A binder at this site has to cover small nonpolar patches, formed by methionine, proline and valine, while satisfying the charged side chains and backbone groups that lie among them. The target is a cupin domain-containing protein, and most of the site is built from its loops.

Target sequence: MKHVVVKSAQAQPREYMGVRFELLATGSRSMVTKMLFETKNKVPVHRHPNEQSSYVISGRYQLKVDGQTYELAAGDSYSVQADTDHAIDVSEAGQTIDVFAPPREDFR

The starting design was a 94-residue minibinder: VDEELKRRFRRLRDAHFPGVRRAIDEGSPEEGGRALAEVAQRFLDAAIARLGPESFYAKYFASIANQARKGLSRRELRSVLHNLENIVEEYLSQ

Co-folded model of the target and the binder:
């Protein structure tokens, strides 16, 4: 695996479940994405085998996991373990950085 | 909620989910991915027909079908099937 630098102008646009995102640096053990949320977006309950750690750049969200709802705003962060159902509602449009370990092969 | 689409989703679920699960659990990842993509396409076609190609559900099923074609591992395919099952049951519960 060679070292990887992704300049912001070279970020790869993607879409997942109607949510736009940018595929950023991907190493051998982790993948960085930037989610571009609109208020119309909804991330329904889902799971994946990747641990997800996220940081809120802007916007307001509700993370639903394990029967709990967590309000999120700029500067907040969270981690959801592998294979755990979770959902995201968007109350104010914004951006998050999502890191997946291992990399999400379905996002490549 | 579209009652005809609910009826179609029930038929597709009942007819195909057990077989897809077996293909993922007992076949190669390639066989499982192909089976999952084919079933996701059937849900996509139904969602397009009843709700339109820009609907939330059509975009969701299209994402599932695309994910299933990405050369995923068995563990990843199980997660994708789980997500397909969840969104279908969510629609049916409305």
């Amino acid at each position: 695996m060679k070292h990887v630098v992704v300049k912001s102008a070279q970020a790869q646009p993607r879409e997942y479940m109607g949510v736009r995102f940018e595929l950023l640096a991907t190493g051998s053990r982790s993948m960085v994405t930037k989610m571009l949320f609109e208020t119309k977006n909804k991330v329904p309950v889902h799971r994946h085998p990747n641990e997800q750690s996220s940081y809120v750049i802007s916007g307001r969200y509700q993370l639903k996991v394990d029967g709990q709802t967590y309000e999120l705003a700029a500067g907040d962060s969270y981690s959801v373990q592998a294979d755990t159902d979770h959902a995201i509602d968007v109350s104010e449009a914004g951006q998050t950085i999502d890191v997946f370990a291992p990399p999400r092969e379905d996002f490549r | 909620v579209d009652e005809e689409l609910k009826r179609r989703f029930r038929r597709l679920r009942d007819a195909h989910f057990p077989g897809v699960r077996r293909a993922i659990d007992e076949g190669s990842p390639e066989e499982g991915g192909r089976a999952l993509a084919e079933v996701a396409q059937r849900f996509l076609d139904a969602a397009i027909a009843r709700l339109g190609p820009e609907s939330f559900y059509a975009k969701y099923f299209a994402s599932i079908a695309n994910q299933a074609r990405k050369g995923l591992s068995r563990r990843e395919l199980r997660s994708v099937l789980h997500n397909l099952e969840n969104i279908v049951e969510e629609y049916l519960s409305q």

All complex structures were predicted, and effects on binding were judged from their computed interface scores rather than measured.

The starting binder approached with helices 3 and 4 and the loop between them. Helix 3 lay against target Y16, M17, G18 and P44 and reached D106. Helix 4 followed the target stretch from K42 to P49, while the connecting loop met the target's acidic pair, E105 and D106.

## Trial 1: E76L

E76L, in binder helix 4, was inferior by the score to the starting design and was dropped. Leucine kept the glutamate's packing against target P49 and E105 and added D106, while binder K70 and S73 gained hydrogen bonds to the target. These apparent gains did not explain the result.

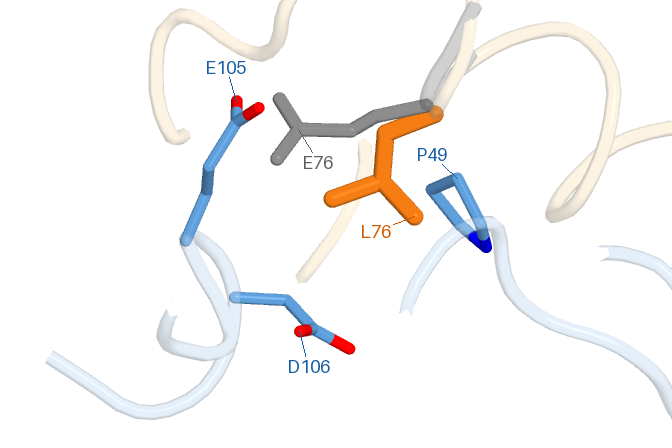
E76L beside target P49, E105 and D106, with the old side chain in gray, the new one in orange and target residues in blue. In every panel, a dashed line is a polar contact in that particular model; only those that persist from model to model count as bonds in the text.

## Trial 2: H82E

In helix 4, H82E was expected to hurt badly, so the starting design remained the running best. Histidine had rested against target R47 and hydrogen-bonded to both R47 and D85. Glutamate offered only a salt bridge to that arginine, with which binder S79 also lost contact. A carboxylate so near target D85 probably carried an electrostatic cost.

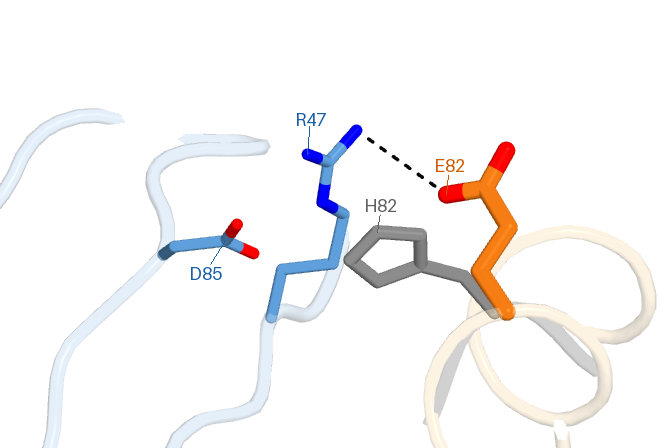
H82E with target R47 and D85.

## Trial 3: N86V

N86V was superior by the score and became the running best. The asparagine, in helix 4, had only grazed target V45 and D85, whereas valine settled against V45. Matching one small hydrophobic side chain with another likely made better use of this patch.

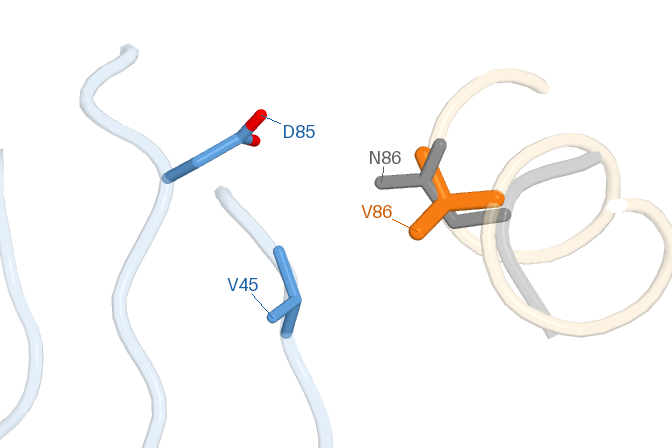
N86V beside target V45 and D85.

## Trial 4: H82T

Made on the N86V design, H82T was inferior by the score and was discarded. Threonine still touched target R47, but the hydrogen bonds to R47 and D85 disappeared. Binder Q67 also lost contact with target Y16, as did binder V86 with target V45. Both replacements of the histidine had lost the link to target D85, suggesting that it mattered.

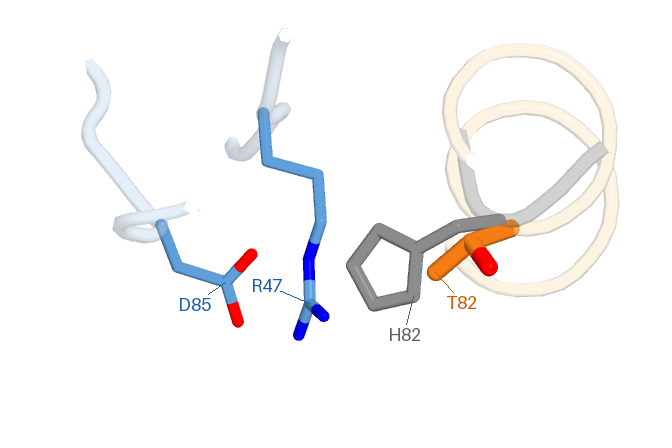
H82T shown with target R47 and D85.

## Trial 5: R8A

R8A left the score essentially unchanged and was not carried forward. Neither side chain at this helix 1 position made a consistent contact with the target, so there was presumably little at the interface to gain or lose.

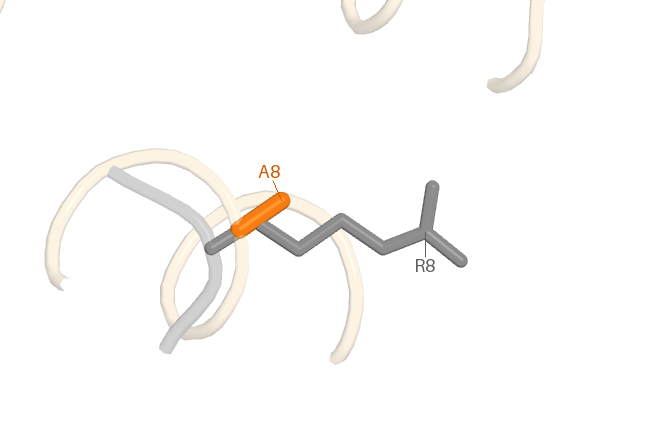
R8A, with no target residue near enough to be drawn.

## Trial 6: E76F

The helix 4 mutation E76F was expected to help, and it joined N86V in the running best. Phenylalanine lay against target P49 and E105, as glutamate had, and also reached D106. Binder S73 gained backbone and side-chain hydrogen bonds to target E105, although binder K70 lost its bond to the backbone of target R108.

Leucine had also removed the negative charge, touched the same residues and recruited binder S73, yet had been inferior. The advantage may therefore have come from the ring itself, since a flat aromatic face fits well against proline.

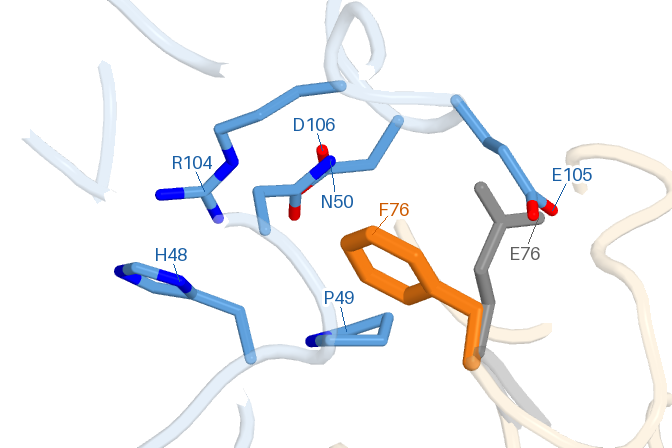
E76F among target H48, P49, N50, R104, E105 and D106.

## Trial 7: K70R

K70R, in helix 3, scored level with the running best and was not kept. Arginine retained the lysine's packing against target D106 and added hydrogen bonds to the backbone of D106 and R108. It also brought its positive charge near target R14, which may have cancelled the benefit.

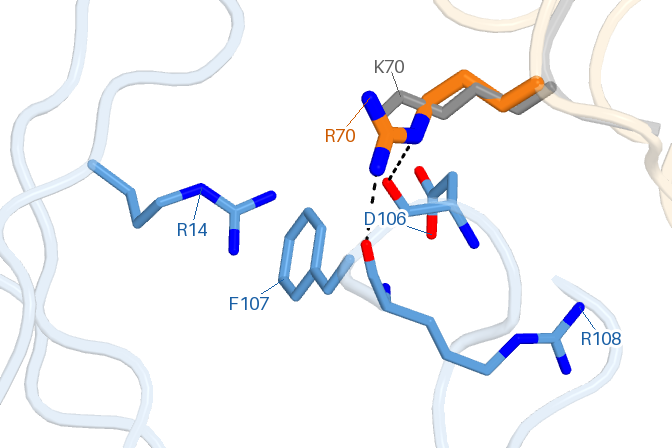
K70R with target R14, D106, F107 and R108.

## Trial 8: S73K

In the connecting loop, S73K was expected neither to help nor to hurt, and serine stayed. The binder backbone still hydrogen-bonded to target E105, while packing by lysine replaced the serine hydroxyl's bond to the same residue. The exchange appeared to be an even one.

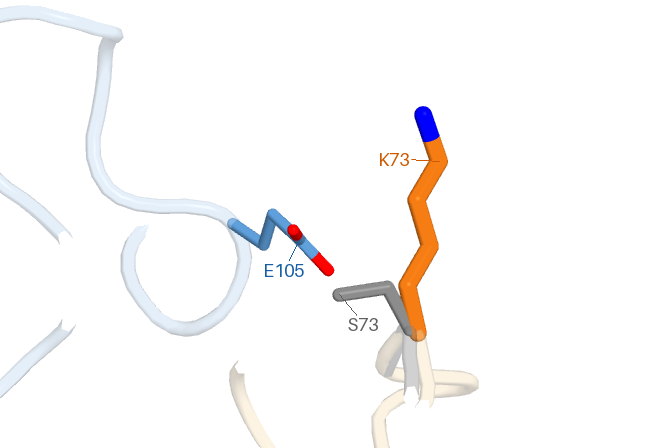
S73K next to target E105.

## Trial 9: F56L

By the score, F56L in helix 3 was superior, and it was added to the running best. Phenylalanine had leaned on target P44, whereas leucine only brushed target K40 and K42. Nearby, binder K59 gained a salt bridge to target E15 and packing against G18, and binder Y60 gained a hydrogen bond to the backbone of target K42.

Farther away, binder Q67 lost its hydrogen bond to target D106, and binder L72 its packing against target E105 and D106. The smaller side chain perhaps let helix 3 settle differently, with its neighbours supplying the net gain.

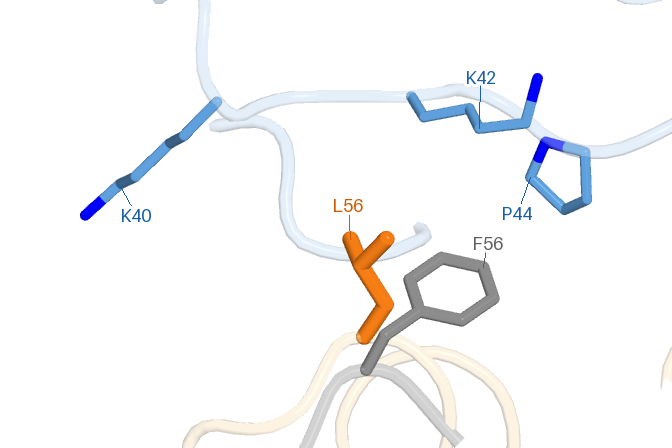
F56L near target K40, K42 and P44.

## Trial 10: L72N

L72N made no appreciable difference to the score and was left out. In the running best, this loop leucine held target E105 through a backbone hydrogen bond. Asparagine preserved that bond and added packing against the same glutamate, apparently to little effect.

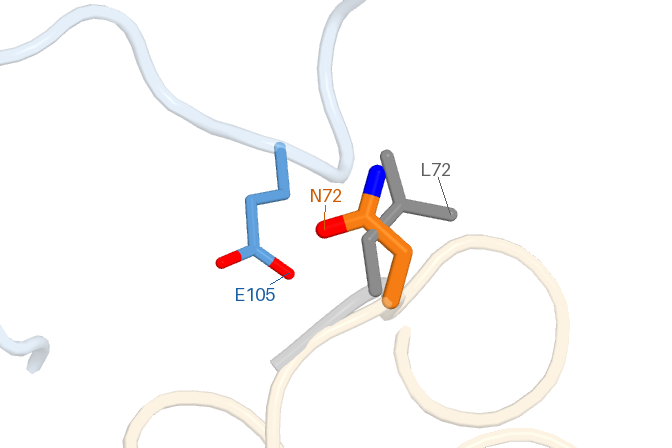
L72N beside target E105.

## Trial 11: L72S

L72S was likewise neutral by the score, so leucine remained. Serine kept the backbone bond to target E105 and added one from its hydroxyl. With leucine, asparagine and serine performing alike, the main chain seemed to be what counted at this loop position.

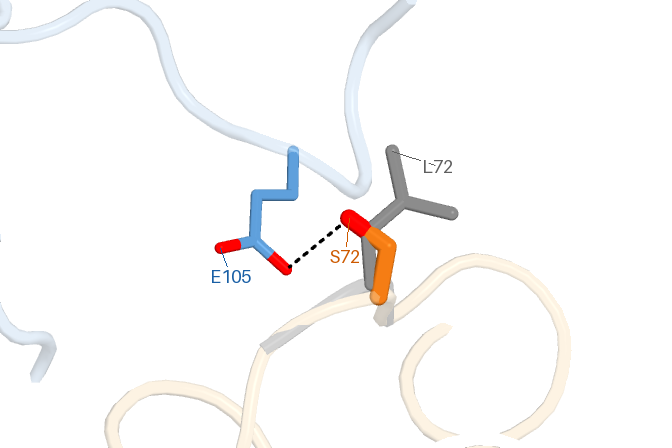
L72S with target E105.

## Trial 12: Y60F

With Y60F in helix 3, predicted binding stayed about the same, and tyrosine was retained. Removing the hydroxyl cost the hydrogen bond to the backbone of target K42, but the ring still covered target M17 and P44 and now rested against K42 too. Ring packing was probably the main contribution here.

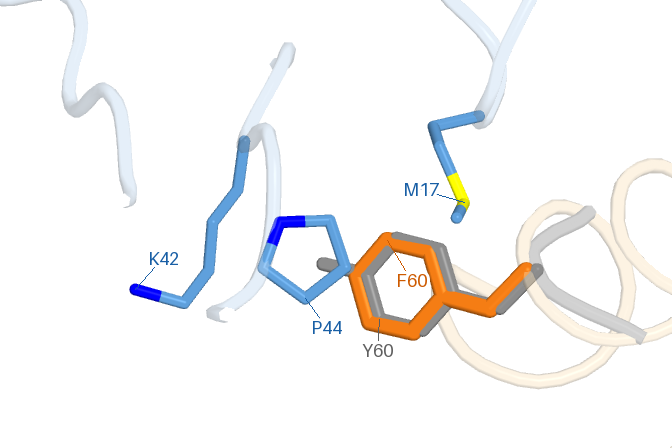
Y60F with target M17, K42 and P44.

## Trial 13: N83R

N83R, in helix 4, was far inferior by the score and was rejected. Asparagine had fitted against target H46 and hydrogen-bonded to the backbone of target R47. With arginine, the prediction gave no reliable placement, so new contacts could not be read. A long, charged side chain may simply not have fitted so near the target's main chain.

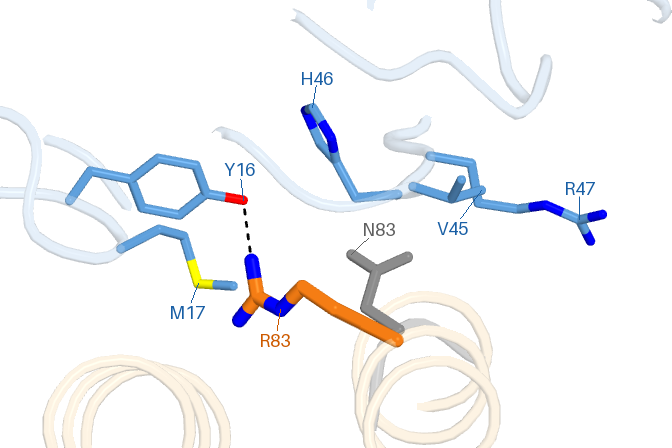
N83R among target Y16, M17, V45, H46 and R47.

## Trial 14: E90D

Shortening a helix 4 side chain with E90D had little effect on the score, and the mutation was not adopted. The glutamate had formed a salt bridge with target K42 in the starting design, but by now only skimmed target K42 and P44. Aspartate made no lasting contact, and evidently little was lost.

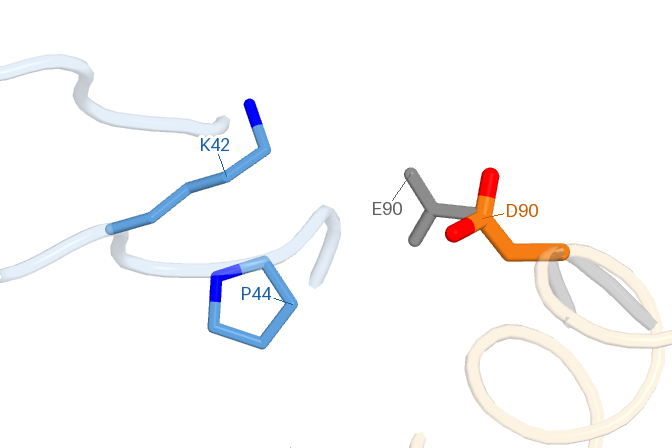
E90D near target K42 and P44.

## Trial 15: I87V

I87V, also in helix 4, scored on a par with the running best, which kept its isoleucine. That side chain reached both target M17 and P44, whereas valine touched only P44. The contact with methionine thus seemed dispensable at this position.

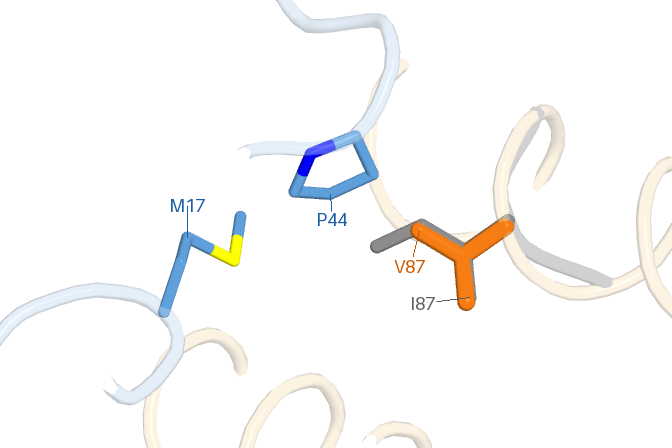
I87V beside target M17 and P44.

## Trial 16: N83Y

N83Y was expected to hurt severely and was set aside. Tyrosine kept contact with target H46 and spread onto M17 and P44, but gave up the hydrogen bond to the backbone of target R47. Binder E90 regained its salt bridge to target K42, while binder S73 lost its backbone bond to target E105 and binder H82 its packing against target D85. Together with N83R, this suggested that the position needed a compact hydrogen-bonding side chain, for which extra packing was no substitute.

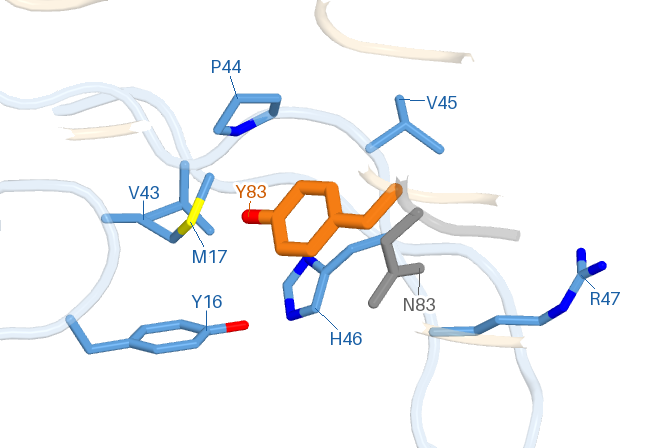
N83Y among target Y16, M17, V43, P44, V45, H46 and R47.

## Trial 17: K70H

The score hardly moved with K70H in helix 3, and lysine stayed. Lysine had lain against target D106, while histidine only glanced off target E105 and D106. Since arginine's added contacts had also been neutral, this position appeared tolerant.

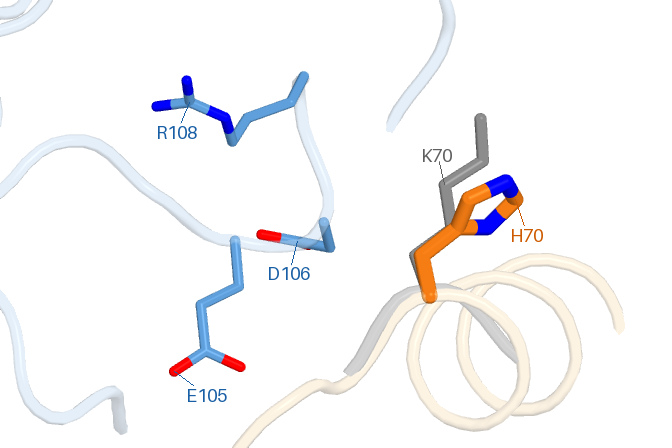
K70H with target E105, D106 and R108.

## The resulting design

The overall best carried F56L+E76F+N86V: VDEELKRRFRRLRDAHFPGVRRAIDEGSPEEGGRALAEVAQRFLDAAIARLGPESLYAKYFASIANQARKGLSRRFLRSVLHNLEVIVEEYLSQ

It was far superior by the score to the starting design, and its interface was predicted with confidence.

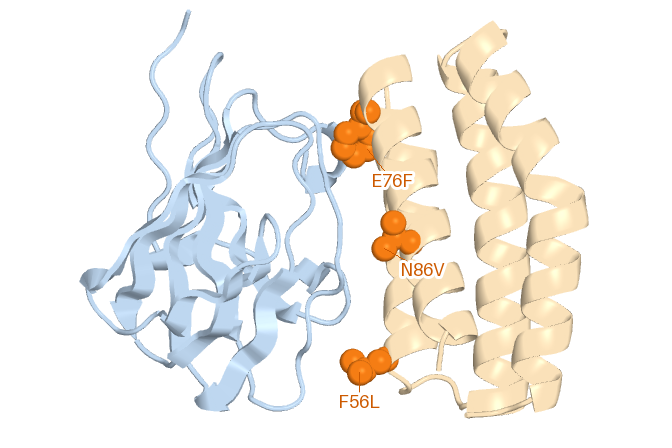
The whole final complex, with the target in pale blue, the binder in pale orange and side chains that differ from the start as orange spheres.

## What this target wants

The predictions favored a polar centre on binder helix 4, flanked by nonpolar side chains. Binder N83 bonded to the backbone of target R47, and binder H82 bridged target R47 and D85. Around them, the preferred residues were an aromatic at binder position 76, against target P49, and valine at binder position 86, against target V45. On helix 3, leucine was favored over phenylalanine at 56, while either aromatic ring tried at 60 covered target M17 and P44.

Binder loop positions 72 and 73 held target E105 through their backbone and tolerated the substitutions tried, as did binder positions 70, 87 and 90. The predictions argued against bulky residues at binder position 83, glutamate or threonine at 82, and leucine at 76. Above all, they favored keeping the central hydrogen bonds over trading them for a salt bridge or broader packing.